A leucine set in an aspartate-rich stretch of strand marks this site on a bacterial ASCH domain-containing protein, and the binder facing it is a nanobody. All structures and binding effects described here are computed, not measured.

Target sequence: MTIWESGRESKLLDDIIAGRKTVEGRLKRGKFAQYCVGDIIKLRRDIRDQDGVLCDGELDQARVKIVVIREYPNFLSLCQAEGYRRVIPHAASVVEAADEYNKYYSTNEQVDCGVLAVEIRTVHC

Starting nanobody: QVQLVESGGGVVQPGRSLRLSCAASGFTFSRYTMGWYRQAPGKQRELVASIDDEDYRANYADSVKGRFTISRDNSKNTMYLQMNSLKPEDTAVYYCAKIERKRGGYSVYWGQGTQVTVSS

Folding the sequences together gives this model.
């Protein structure tokens, strides 16, 4: 079991805490390619300034356990298969949920890396 | 000590490309947001692009969107800036930056800079 630290956009962190969001979408790259079932993630709240630069947020706002990892070729198929509300609870459609990722990650990046659905369960300390 | 060494600057004609590199040492590269800033003569240093530590999400100044691409290779402790379709207004000293999150903001560690000149 590995204990990770990772940031979440403030709105999505609130969705995790409230139980609305149970699946994370990630490119299969960097530390996310090293995630294992049973690992714990300490979630911090990420804040961005007007230029998009990460600022100091509140650490250890929630802890989640990785319970399942599934791989998909792209975020659209991930959001379809997982149920897009479990991934992006405020989205009105599967396309809108996938667009939350596609605005930052190109089709080529998704094809090259693959994407991961990381199913999480909130744990109490 | 934090060390940031830029390379790849030069003089090019408008419409051409350059690729900047930043070799980093003295810190755990993979844990920090990295960025490129630039400063033209008589102007304030401005953020050109940044790339997040975890999900590699990139942010760009409006003036460079679609032309510049930031990337990082954590296995080589190196960050890159691919600059395509260069314009005279891109002429500046370009600085590699380590961006450290702070309460209510961030602090920036600068490299020495590399000159980029776009002129006919």
């Amino acid at each position: 079991m590995t204990i990770w630290e990772s940031g979440r956009e403030s709105k999505l962190l609130d969705d995790i805490i409230a139980g609305r969001k149970t699946v994370e979408g990630r490119l299969k790259r960097g530390k996310f390619a090293q995630y294992c079932v049973g690992d714990i993630i300490k979630l911090r709240r990420d804040i961005r300034d007007q230029d998009g630069v990460l600022c100091d947020g509140e650490l250890d706002q929630a802890r989640v356990k990785i319970v399942v990892i599934r791989e998909y070729p792209n975020f659209l198929s991930l959001c379809q298969a997982e149920g897009y509300r479990r991934v992006i609870p405020h989205a009105a459609s599967v396309v809108e949920a996938a667009d939350e990722y596609n605005k930052y990650y190109s089709t080529n990046e998704q094809v090259d890396c693959g994407v991961l659905a990381v199913e999480i369960r909130t744990v109490h300390c | 000590q934090v060390q940031l060494v830029e390379s790849g600057g030069g003089v090019v004609q408008p419409g051409r490309s350059l690729r900047l590199s930043c070799a980093a040492s003295g810190f755990t590269f993979s844990r920090y947001t990295m960025g490129w800033y630039r400063q033209a003569p008589g102007k304030q240093r401005e953020l050109v692009a940044s790339i997040d530590d975890e999900d590699y999400r990139a942010n760009y100044a409006d003036s460079v969107k679609g032309r510049f691409t930031i990337s990082r290779d954590n296995s080589k402790n190196t960050m890159y800036l691919q600059m395509n379709s260069l314009k005279p207004e891109d002429t500046a000293v370009y600085y590699c930056a380590k961006i450290e999150r702070k309460r209510g903001g961030y602090s920036v560690y600068w490299g020495q800079g590399t000159q980029v000149t776009v002129s006919s």

Residues are numbered sequentially along each chain, not by an antibody scheme. Every swap is made in the binder and compared with the parent sequence, the best design so far.

Binder T33 in CDR1 grazes target L54, and binder Y56 in CDR2 rests against target R29. What does T33Q/Y56F do?

Predicted affinity increases, and both swaps enter the parent sequence. Q33 lies against target L54 and hydrogen-bonds to its backbone, while F56 keeps the R29 contact. Glutamine's longer reach is a plausible cause, though this trial does not separate the swaps.

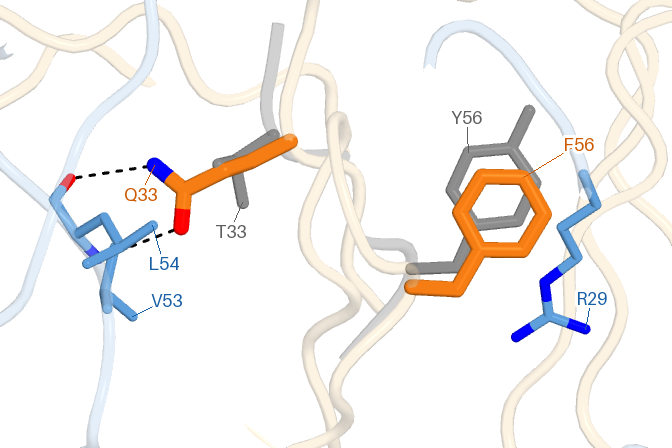
T33Q/Y56F, with old side chains gray, new ones orange, and target R29, V53 and L54 blue. Dashes in these pictures mark polar contacts in a single prediction; only those that persist from model to model count as bonds in the text.

Binder K102 in CDR3 shares a backbone-to-backbone hydrogen bond with target D56. How does K102N compare?

Computed binding is essentially unchanged, and the parent sequence keeps lysine. Asparagine makes the same bond, which probably explains why the side chain matters little.

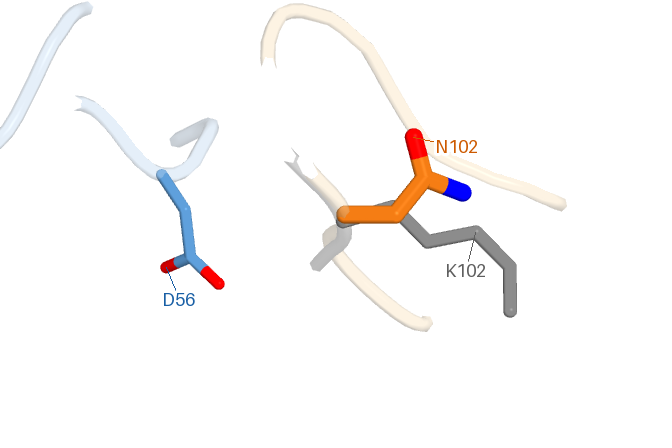
K102N beside target D56.

Binder Y106 hydrogen-bonds to target D49 and leans on V53. What follows from Y106K?

The modelled interaction gets stronger, and the swap is carried forward. K106 still touches target V53 and now forms a salt bridge with D49, so a positive charge seems to suit this acidic stretch. Contacts also shift elsewhere: binder R57 gains a salt bridge with target D46, while binder D52 loses one with target R48.

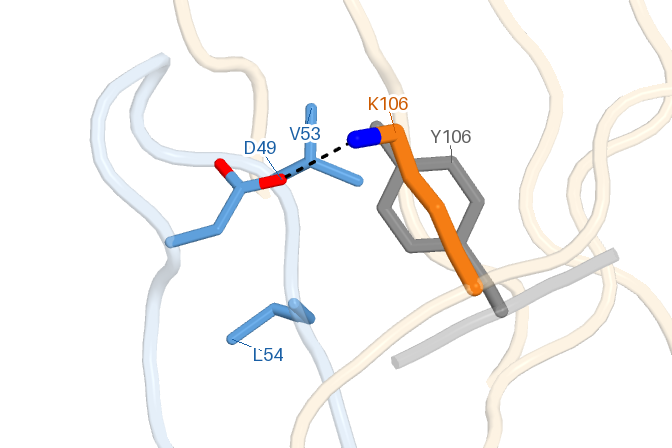
Y106K with target D49, V53 and L54.

Binder R57 forms salt bridges with target E9 and D46 and touches Y104, while binder N59 hydrogen-bonds to the backbone of target D51 and G52. How does R57L/N59S fare?

Predicted binding is much weaker. Leucine sits against target Y104 and Y105 but cannot pair with the acids, and serine only skims target R48 and G52. The lost polar bonds at either position could be responsible.

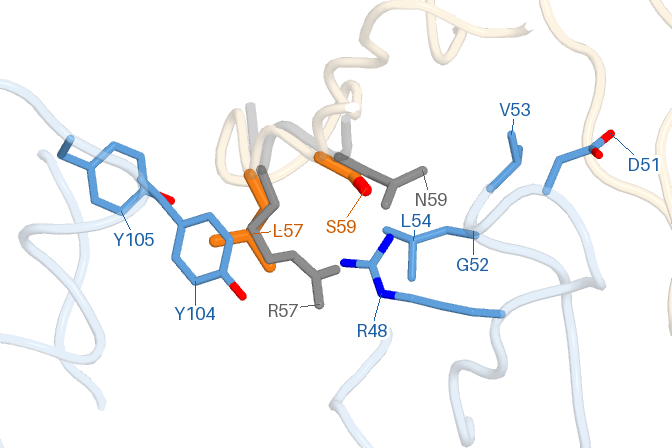
R57L/N59S among target R48, D51, G52, Y104 and Y105.

With binder Q33 bonded to the target L54 backbone and binder F56 against target R29, what is the effect of Q33G/F56Y?

Computed binding goes down. Glycine makes no lasting contact, whereas tyrosine meets target R29 as phenylalanine does. This suggests, without isolating it, that losing glutamine is the costly part.

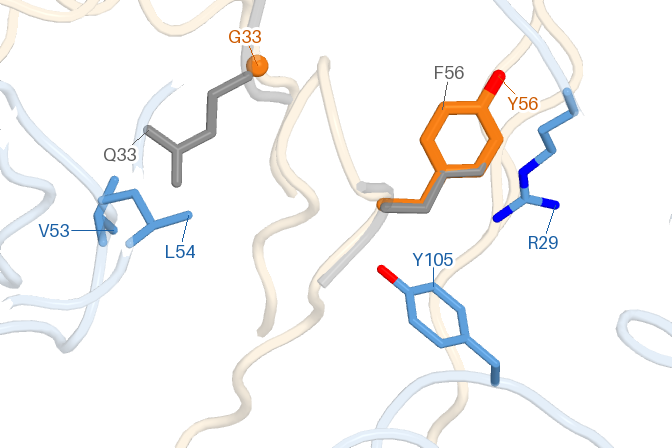
Q33G/F56Y near target R29, V53, L54 and Y105.

What if Q33R puts a positive side chain where glutamine meets target L54?

Predicted affinity decreases sharply, and no reliable bound structure emerges. There are no new contacts to interpret, but arginine may be too large to fit where glutamine reaches the backbone.

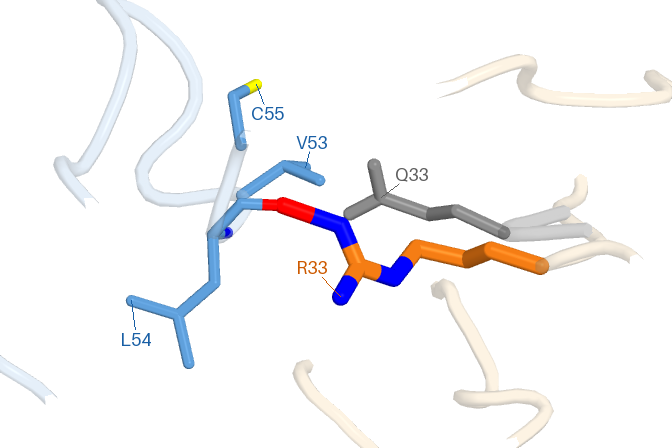
Q33R with target V53, L54 and C55.

Binder E54 forms salt bridges with target K31 and R44 and hydrogen-bonds to S6 and the G7 backbone. What happens with E54L?

The swap is expected to reduce affinity greatly, and the nanobody's placement becomes uncertain. Leucine's side chain offers neither charge nor hydrogen bonds, a likely mismatch for this polar, basic patch.

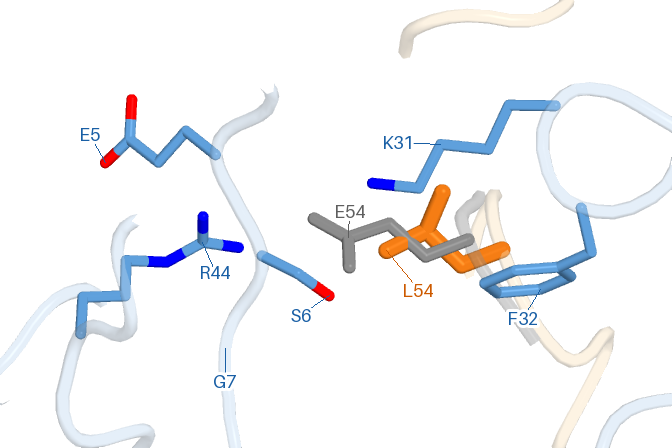
E54L among target S6, G7, K31 and R44.

Binder D55 pairs with target R26, touches F32 and bonds through its own backbone to target Y105, while binder I99 contacts target V53. Where does D55N/I99L lead?

The modelled interaction gets weaker. N55 keeps the backbone bond but loses target R26 and F32, whereas L99 still meets target V53. The missing charge is the likelier cause, although leucine may contribute.

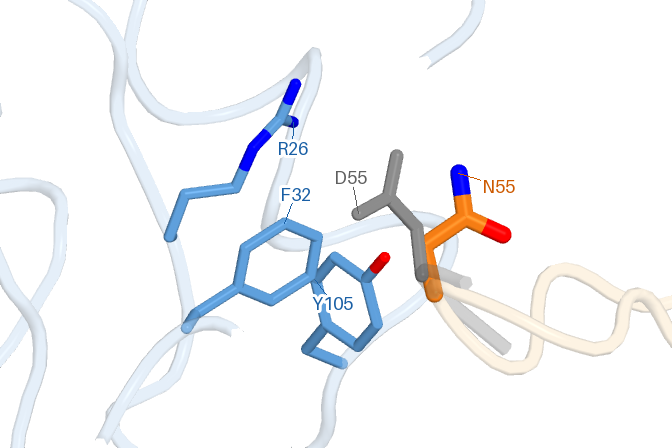
D55N beside target R26, F32 and Y105.

Binder E54 pairs with target K31 and R44, and binder G105 just brushes target C55. What does E54Q/G105Y bring?

Predicted binding is weaker. Q54 makes only a hydrogen bond to target K31, and the new tyrosine has little contact with target C55. Losing the salt bridges probably hurts, but so might replacing glycine.

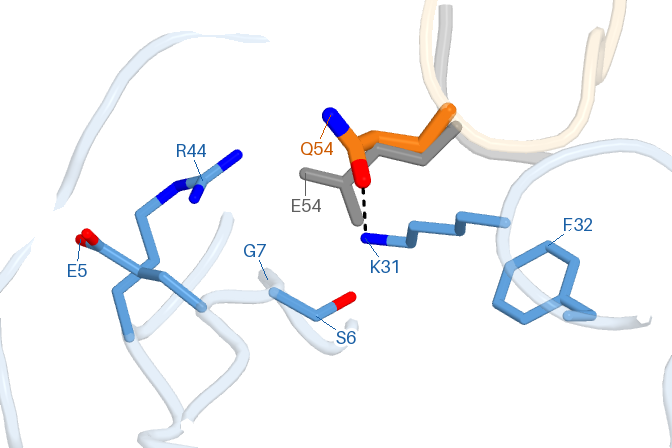
E54Q with target S6, G7, K31 and R44.

Q33T/E54D shortens the side chain that reaches target L54 and the one that spans target K31 and R44. How does the design respond?

Predicted affinity decreases. T33 loses the backbone hydrogen bond, and D54 holds target S6, G7 and K31 but not R44. Shorter reach could matter at either position.

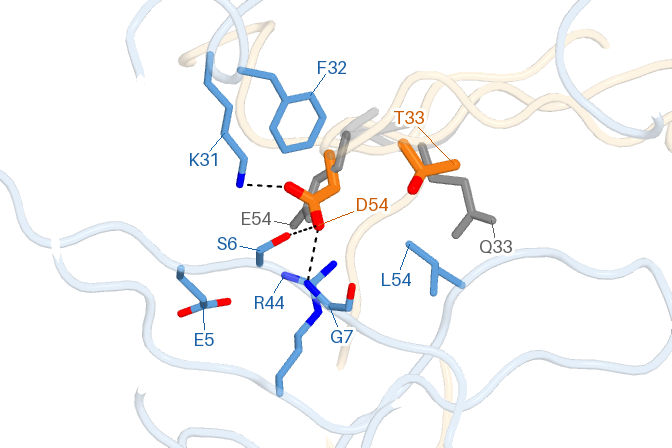
Q33T/E54D near target S6, G7, K31, R44 and L54.

Binder R57 and R101 both pair with target D46, and R101 also lies along target L54, C55 and D56. What comes of R57Q/R101S?

Computed binding goes down steeply, with no dependable model of the complex. Removing two positive charges near target acids is a plausible reason, though each swap's share is unknown.

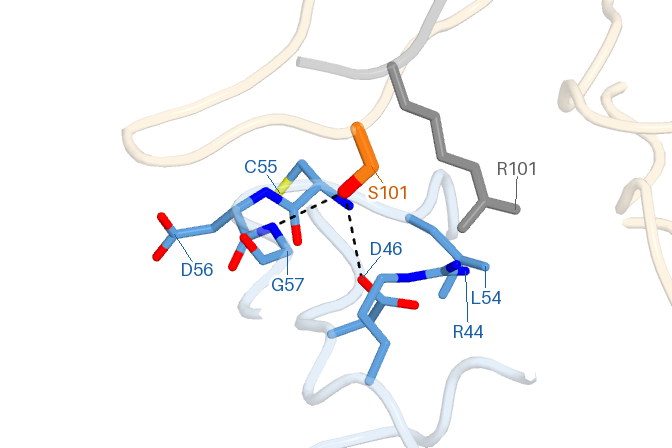
R101S with target R44, D46, L54, C55 and D56.

Binder N59 bonds to the backbone of target D51 and G52, and binder G105 sits lightly by target C55. What about N59R/G105D?

The modelled interaction gets much weaker. R59 presses against target G52 and the similarly charged R48, while D105 hardly engages the target. Charge repulsion, the lost backbone bonds or the loss of glycine could each contribute.

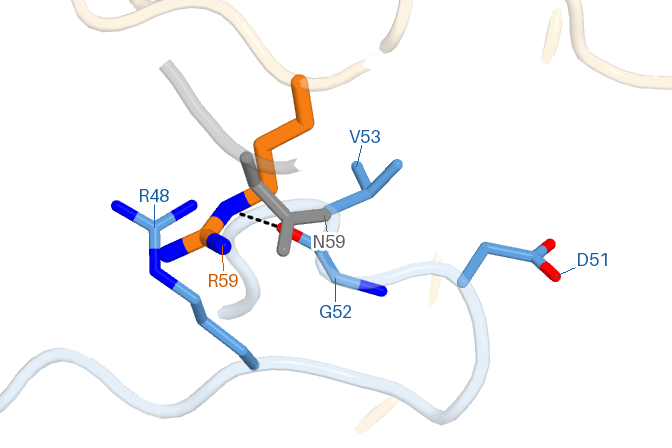
N59R beside target R48, D51, G52 and V53.

Binder D55 pairs with target R26, and binder R57 with target E9 and D46. How does D55E/R57G turn out?

This pair is expected to reduce affinity substantially, and the bound arrangement is too uncertain to read. Glycine cannot supply arginine's salt bridges, and the longer acid may also fit poorly.

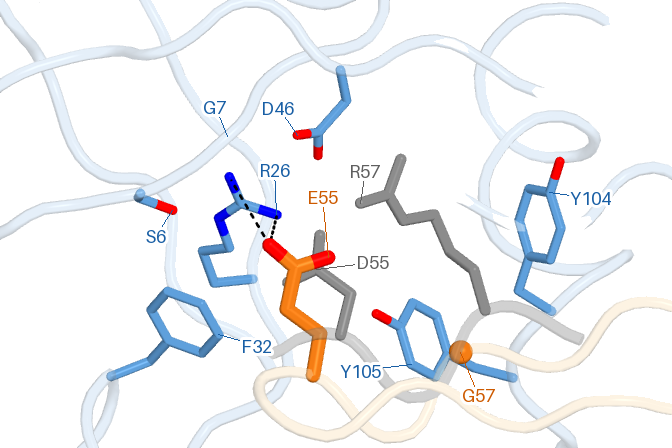
D55E/R57G among target R26, F32, D46, Y104 and Y105.

Binder G105 has only a glancing contact with target C55. What does G105V do alone?

Predicted binding is far weaker. Valine finds no stable contact, binder K102 loses its backbone bond to target D56, and binder R57 and R101 both lose their salt bridges with target D46. Glycine may permit a loop shape that branched valine disfavors. Bulk alone seems an unlikely reason, since the trial with tyrosine here costs less.

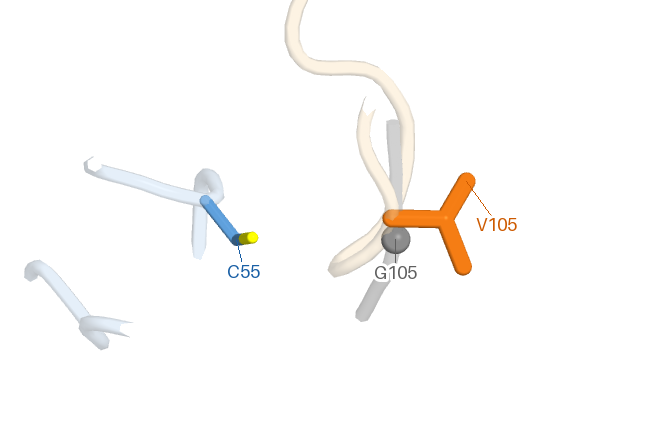
G105V next to target C55.

Binder R103 rests on target G57, and binder K106 pairs with target D49 and touches V53. What results from R103L/K106R?

Predicted affinity decreases markedly. Both positions keep their contacts, and R106 even adds a salt bridge with target D51, so the local contacts do not explain the drop. Losses elsewhere, including the bridge from binder R57 to target D46, may play a part.

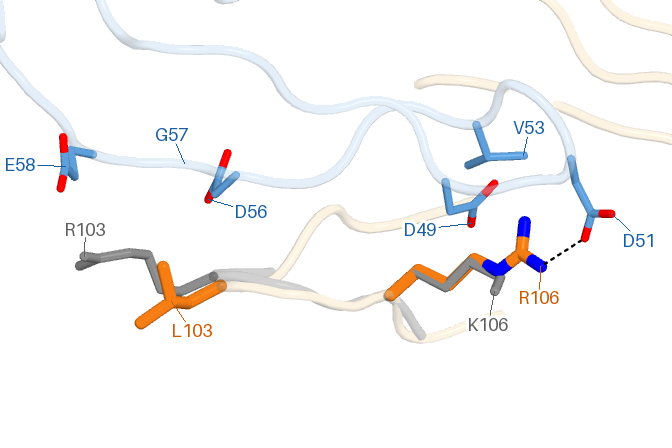
R103L/K106R with target D49, D51, V53 and G57.

Binder E54 engages target S6, G7, K31 and R44. What is the effect of E54D by itself?

Computed binding goes down. Aspartate retains target S6 and K31 but loses G7 and R44. Both aspartate variants miss R44, which suggests that length matters here as well as charge.

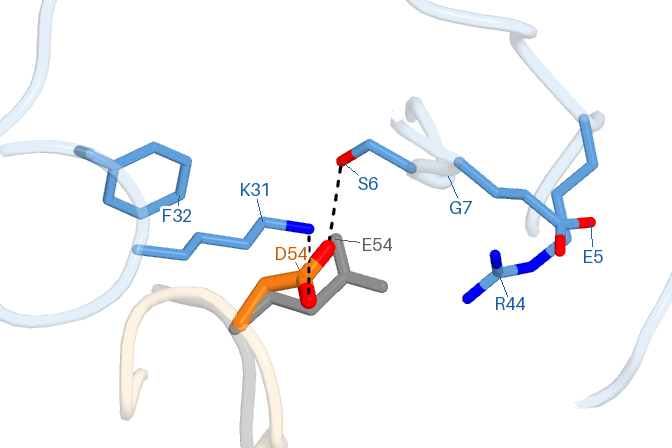
E54D among target S6, G7, K31 and R44.

The best design overall carries T33Q/Y56F/Y106K. Its predicted binding is much stronger than that of the starting nanobody, and its interface is modelled with moderate confidence.

Final sequence: QVQLVESGGGVVQPGRSLRLSCAASGFTFSRYQMGWYRQAPGKQRELVASIDDEDFRANYADSVKGRFTISRDNSKNTMYLQMNSLKPEDTAVYYCAKIERKRGGKSVYWGQGTQVTVSS

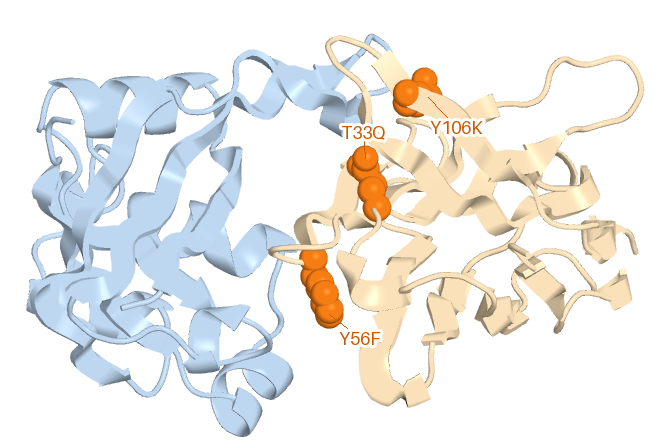
The final complex, with the target pale blue, the binder pale orange, and side chains that differ from the start as orange spheres.

The predictions favor a binder that matches both the basic and the acidic parts of this site. On the basic side, they favor glutamate at binder position 54, long enough to reach target K31 and R44, and aspartate at 55 for target R26. On the acidic side, they favor binder K106 for target D49 and arginines at 57 and 101 for target D46. The evidence for positions 55, 57 and 101 comes only from paired swaps.

The target's backbone offers further holds, at L54 for binder Q33, at D51 and G52 for binder N59, and at D56 for the CDR3 backbone. The favored design also keeps an aromatic ring at binder position 56 against target R29, a hydrophobic side chain at 99 against target V53, and glycine at 105. The predictions argue against shortening or neutralizing binder E54, stripping away the interface arginines, placing arginine at 33 or probably at 59, and replacing G105 just because it makes so little contact.